The target was a site-specific integrase from Brevibacillus, possibly a single domain of it: MNPIAEFEQYLVENGTAPKTIESYVGDVKGFCVYLEGMGVEQPTDLKRFYVSSYKSHLTENKYAVATINKKINSLQAFNCS

The starting binder was a nanobody (VHH): QVQLQESGGGLVQAGGSLRLSCTASGRTDILASNGWFRQAPGKDREFVAAISWRTGDTDNAGSVKGRFTISRDNAKNTVYLQMNSLKPEDTAVYYCAADRLTPRGRLYDEFYWGQGTQVTVSS

Folding the sequences together gives this model.
Amino acid sequence: MNPIAEFEQYLVENGTAPKTIESYVGDVKGFCVYLEGMGVEQPTDLKRFYVSSYKSHLTENKYAVATINKKINSLQAFNCS
Amino acid sequence: QVQLQESGGGLVQAGGSLRLSCTASGRTDILASNGWFRQAPGKDREFVAAISWRTGDTDNAGSVKGRFTISRDNAKNTVYLQMNSLKPEDTAVYYCAADRLTPRGRLYDEFYWGQGTQVTVSS
């Protein structure tokens, strides 16, 4: 199963604008890259301690608060799909 | 409202085995998953393994695949980390973490940590 492809299709079916889809999907892919670097290559589900670790990583790398919030919102949308 | 109690750490020779336990108490009905993390002196915290409370599905870090096994005993509210073929590089403080059930889609930072248990692997 490819949950990112399912999320993308969900967004298409809900009439989401193409650039918005690209932004959400890009944020989810960035999170997955982070998990791979941490050693979690194919998580079985989304766990909050993964998201918390990612937020700390983004903060330590000095991302603006608005950017961090936007990325977490994309993960929130992904988790609801 | 949930307390996590780790046990089973200690000193072991390379190639040996050790079993860590993490027992949850309090509002355990709200727990969704458990994970093990570790931190060696001077290094960043590293994911080790995780298990879903409801399904039993597991995630394992690549560095410990085939050597460490996470499992659960829901009747005892306990999660185990069986560590086999231990290496000196596995030396670290091992932390139990637990995530809780929430309404769908909420990603809060609130989750629970244990106090840590030291594992030392001598060559």

The site was a mostly helical surface where the target's F49 and Y50 lay beside the positively charged K47 and R48. In the starting model, the nanobody's framework and CDR2 covered F49, Y50 and the nearby M38 and V40, while CDR3 reached across R48 toward L75, Q76 and N79. Residues are numbered sequentially along each chain, not by an antibody scheme, and every mutation is in the binder. Nothing was measured at the bench: structures and effects alike came from computational prediction.

The first candidate combined R104S and Y108G in CDR3 and scored level with the starting design, which remained the running best. R104 had only grazed the target's C80, and Y108 had made no lasting contact. The serine had no partner, while the glycine lay just within reach of the target's R48, V51 and S52. Neither large side chain appeared to contribute much in this arrangement of the loop.

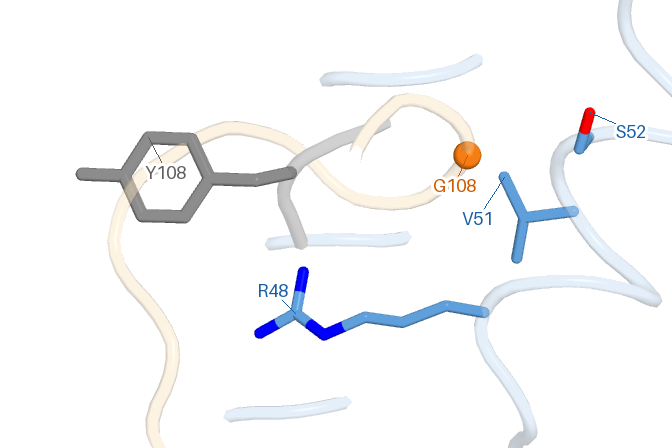
Y108G near the target's R48, V51 and S52, with the old binder overlaid on the new pose, the old side chain in gray, the new residue in orange and target residues in blue. Dashes in these pictures mark polar contacts in a single prediction; some don't hold up in repeat predictions, and the text doesn't count them.

A97T and R106W, both in CDR3, together came out ahead in the prediction and were carried forward as the running best. Alanine 97 had only brushed the target's F49, whereas the larger threonine rested against it. R106 had lain loosely beside the target's R48 and Q76, and W106 hydrogen-bonded to R48 through its backbone. Fuller coverage of F49 or removal of a positive charge near R48 could each have helped, but the pair did not separate these effects.

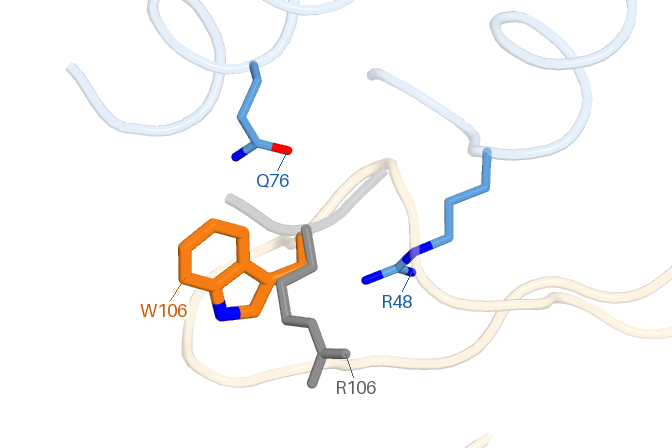
R106W with the target's R48 and Q76.

The CDR3 mutations R100Y and F111D were predicted to be tolerated, leaving the running best in place. Position 100 lost a backbone hydrogen bond to the target's R48. F111 had lain against the target's R48, F49 and S52, and the aspartate instead formed a salt bridge with R48 and a hydrogen bond with S52. The binder's W106 gained nonpolar contacts as its T102 and G105 lost hydrogen bonds, so gains and losses may have canceled.

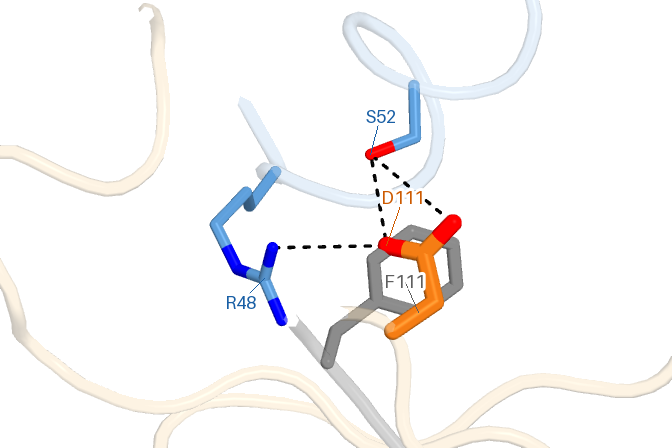
F111D with the target's R48 and S52, the old binder overlaid on the new pose.

L107Y, in CDR3, was disfavored by the calculation. The leucine had nestled among the target's L46, V51, L75, Q76 and N79, with a backbone hydrogen bond to Q76. Tyrosine kept only a glancing contact with Q76, and the binder's W106 took over part of the vacated surface. This largely nonpolar hollow probably suited a branched aliphatic side chain better than a longer ring tipped with a hydroxyl.

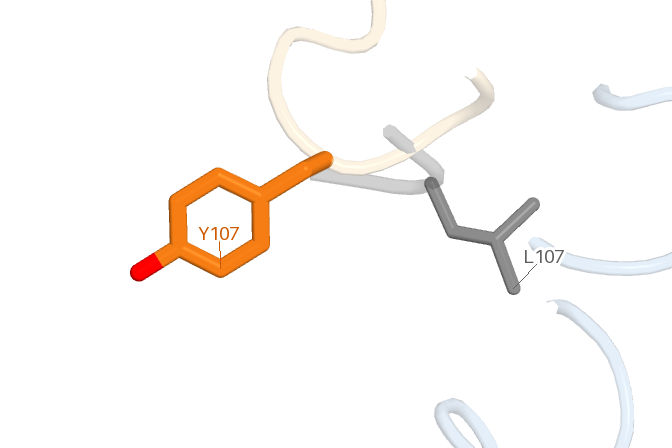
L107Y, with the old binder overlaid on the new pose and no target residue near enough to draw.

W106G made no appreciable difference in silico, and the tryptophan was retained. Glycine preserved the hydrogen bond to the target's R48, as a backbone interaction allows, although the binder's G105 lost its bond to the target's N79. The indole ring therefore seemed dispensable at this stage, suggesting that the earlier gain had come from T97 or from removing the arginine.

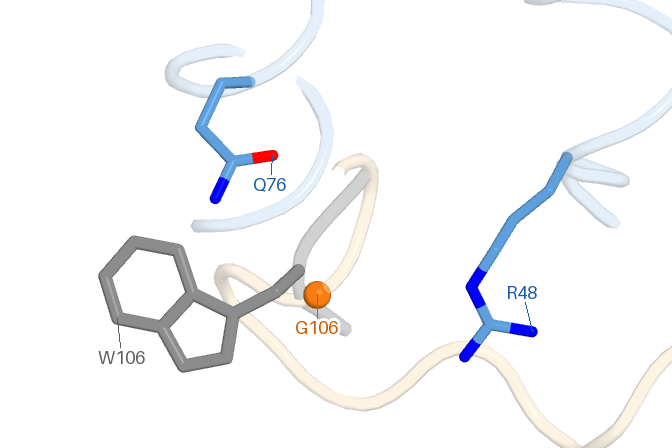
W106G with the target's R48 and Q76.

Pairing S33T in CDR1 with D109P in CDR3 gave a candidate that scored below the running best. S33 had sat against the target's K47, and D109 had been at the fringe of the target's R48. The variant could not be placed reliably, so its contacts offered no explanation. Threonine adds a branch and proline restricts the backbone, and either might have disturbed its loop.

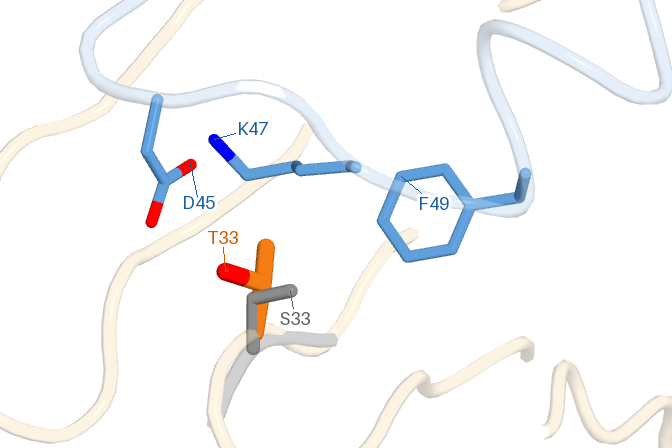
S33T, with the variant overlaid on the earlier pose beside the target's D45, K47 and F49.

A50S, in CDR2, underperformed in silico. The alanine's methyl group had fitted against the target's K47 and F49, and with serine the predicted binding position became uncertain. A hydroxyl buried beside an aromatic ring gives up its bonds to water and may find no replacement, which could explain the cost of so small a change.

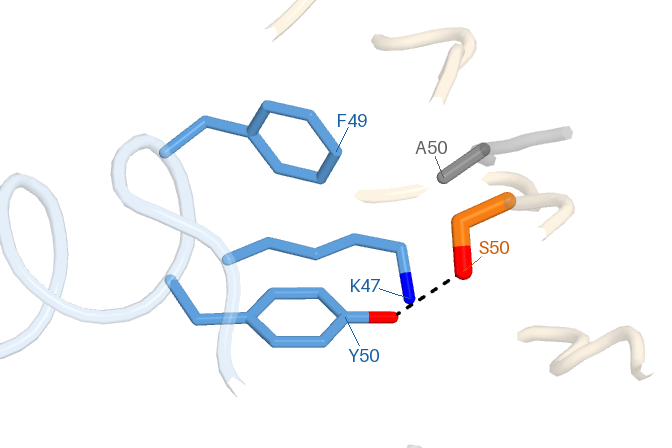
A50S with the target's K47, F49 and Y50.

A50I with T97R came out far behind in the prediction, and no trustworthy arrangement of the complex emerged. Both original residues had touched the target's F49, with A50 also meeting its K47. Isoleucine added bulk, and arginine added both length and charge. Crowding around F49 was a plausible cause, although neither mutation could be blamed individually.

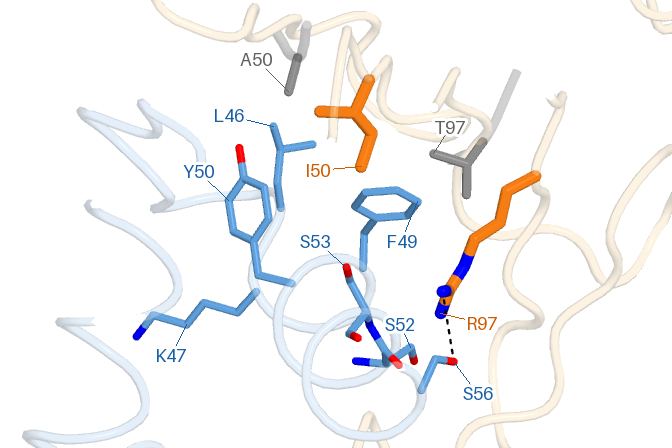
A50I and T97R with the target's L46, K47, F49, Y50, S52, S53 and S56.

S33I on its own was predicted to be damaging. The serine's contact with the target's K47 disappeared, and isoleucine found no stable partner. The nanobody settled differently: its N34 met the target's F49 and its R45 formed a salt bridge with the target's E60, but its A50 left K47 and its D57 left the target's T44. As with threonine, a branched side chain may have fitted poorly here.

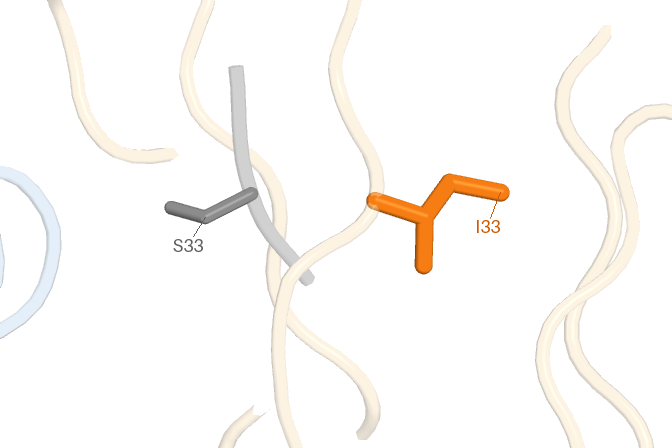
S33I, with the old binder overlaid on the new pose and no target residue within drawing distance.

Y108S scored below the running best. In that design, unlike the starting one, Y108 lay against the target's I72 and hydrogen-bonded to its N73. Serine was too short to do either and only skimmed the target's R48, while the binder's T102 and G105 also lost hydrogen bonds. The tyrosine had apparently acquired a role, which would explain why removing it mattered now but had been tolerated alongside R104S.

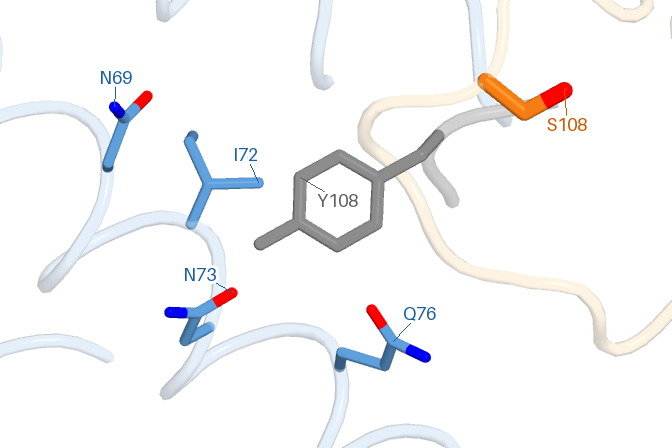
Y108S with the target's N69, I72, N73 and Q76.

F111D, this time alone, was neutral in the calculation and was not adopted. The aspartate stayed against the target's R48 and F49, as the phenylalanine had, and formed a hydrogen bond with the target's S52. CDR3 again exchanged hydrogen bonds at T102 and G105 for closer packing by W106. Position 111 thus seemed able to use either an aromatic ring or a short acidic group.

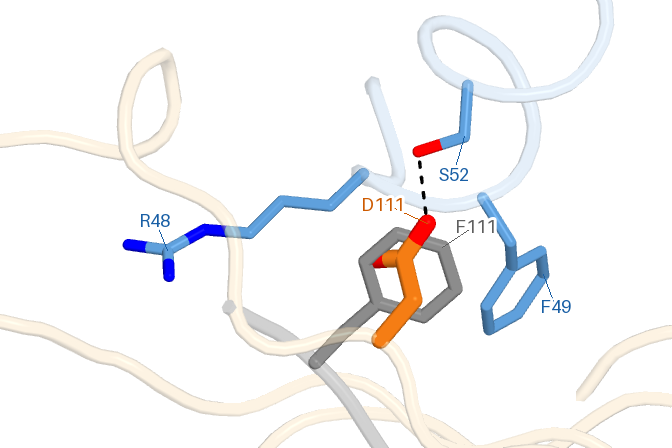
F111D with the target's R48, F49 and S52.

G35Y in CDR1, combined with F111W, was strongly disfavored by the calculation. G35 had lain at the edge of the target's F49, and F111 had covered the target's R48, F49 and S52. With both enlarged, no dependable model of the complex was obtained. The two rings may have overfilled the space around F49, but their separate effects were unknown.

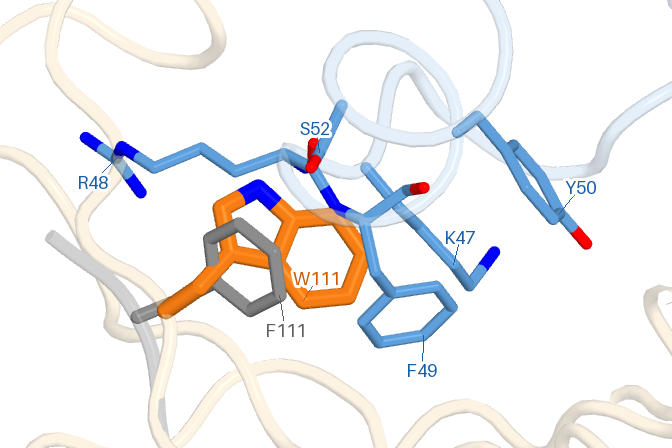
F111W, with the variant overlaid on the earlier pose beside the target's K47, R48, F49, Y50 and S52.

D57T, in CDR2, outperformed the running best in silico and replaced it. The aspartate had rested on the target's T44, yet the threonine made no persistent contact. Nearby, the binder's A50 reached the target's Y50, and its D59 gave up a salt bridge with the target's K47 while gaining a hydrogen bond to the backbone of the target's E41. The contacts did not clearly explain the gain, though removing a negative charge near the target's D45 may have helped.

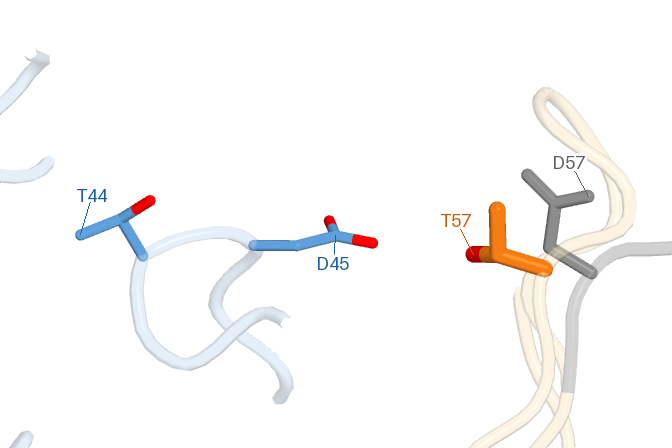
D57T with the target's T44 and D45.

D99L, in CDR3, came out far ahead in the prediction and became the running best. The aspartate had touched the target's R48 and F49, forming a salt bridge with R48 and a hydrogen bond to its backbone. Leucine gave up both polar bonds but stayed against both residues. The nanobody also moved, bringing its F47 onto F49, its A50 onto the target's L46 and its R45 into a salt bridge with the target's E60. A leucine-sized nonpolar group probably suited the F49 ring and the hydrocarbon stem of R48 better than a partly buried charge did.

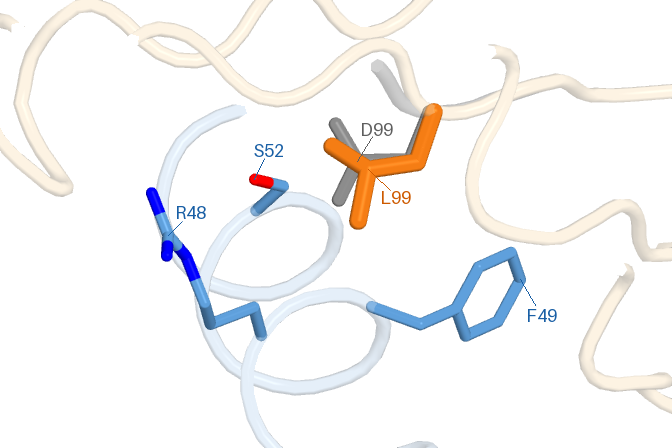
D99L with the target's R48, F49 and S52, the old binder overlaid on the new pose.

S33G scored below this new running best. The serine now lay against the target's F49, and glycine, lacking a side chain, lost that contact. The binder's F37 gained a contact with the target's M38, while its D59 lost one with the target's V40. Taken with the threonine and isoleucine variants, this suggested that position 33 needed a side chain, but a small one.

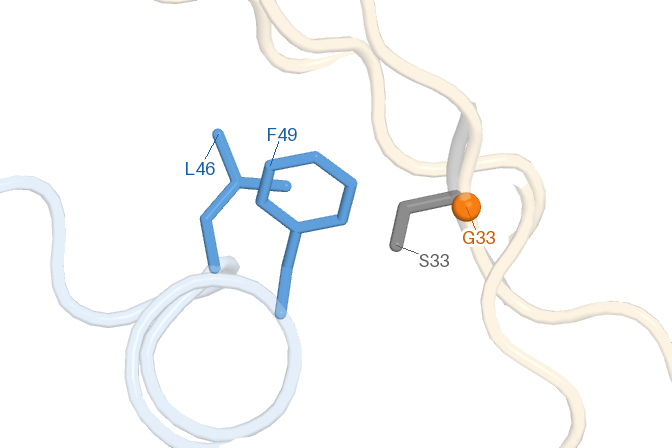
S33G with the target's L46 and F49.

L99F was predicted to be severely damaging. Phenylalanine kept leucine's contacts with the target's R48 and F49 and even extended to its S52, so lost contacts did not account for the result. The broad, rigid ring may have fitted poorly where leucine fitted well, implying that shape mattered here as well as nonpolar character.

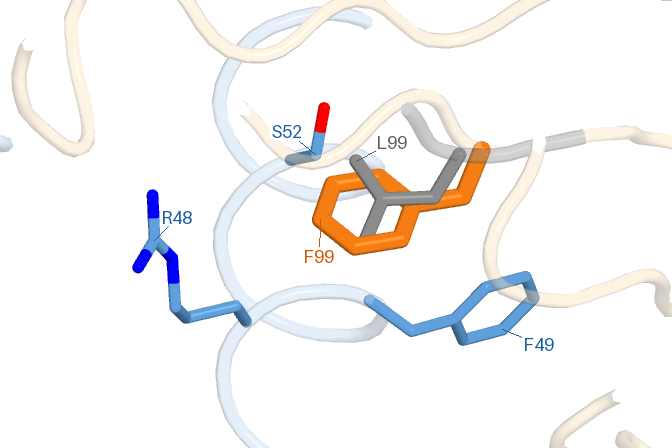
L99F with the target's R48, F49 and S52.

The best design overall carried D57T, A97T, D99L and R106W. It scored far above the starting nanobody, and its interface was predicted with confidence: QVQLQESGGGLVQAGGSLRLSCTASGRTDILASNGWFRQAPGKDREFVAAISWRTGTTDNAGSVKGRFTISRDNAKNTVYLQMNSLKPEDTAVYYCTALRLTPRGWLYDEFYWGQGTQVTVSS

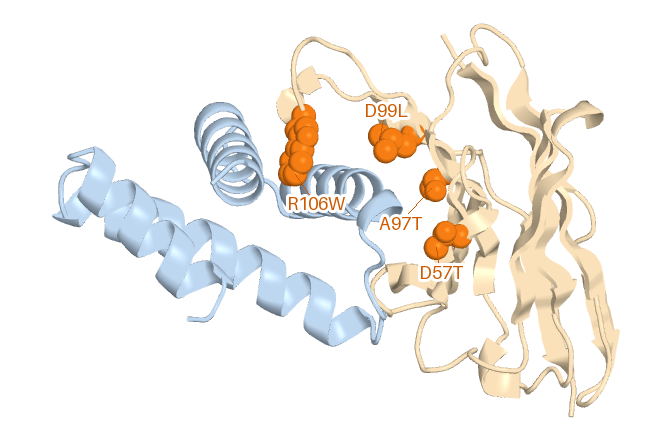
The final complex, with the target in pale blue, the binder in pale orange and the side chains that differ from the start as orange spheres.

The predictions favored a binder that enclosed the target's F49 with closely fitting, uncharged side chains. In the final model these were S33, F37, F47, A50, L99 and F111. Leucine at 99 gave the largest gain, and serine at 33 and alanine at 50 outperformed every replacement tried, while 111 also accepted aspartate.

Around this center, the calculation favored threonine over aspartate at 57, where it ultimately hydrogen-bonded to the target's D45, as did the binder's S52 and T55. The binder's D59 bonded to the target's Y50 and the adjacent loop backbone, and its R45, K65 and D109 paired with the target's E60, E41 and R48, respectively, though none of these four was tested alone. The hollow around the target's V51, L75 and Q76 held a nonpolar side chain, first L107 and finally W106, with L107 moving to the target's N69 and I72.

The predictions argued against tyrosine at 107, serine at 108 while the tyrosine there was engaged, and, most strongly, extra bulk around F49. There, they favored a nonpolar side chain of matching size over both a salt-bridging aspartate and a larger aromatic ring.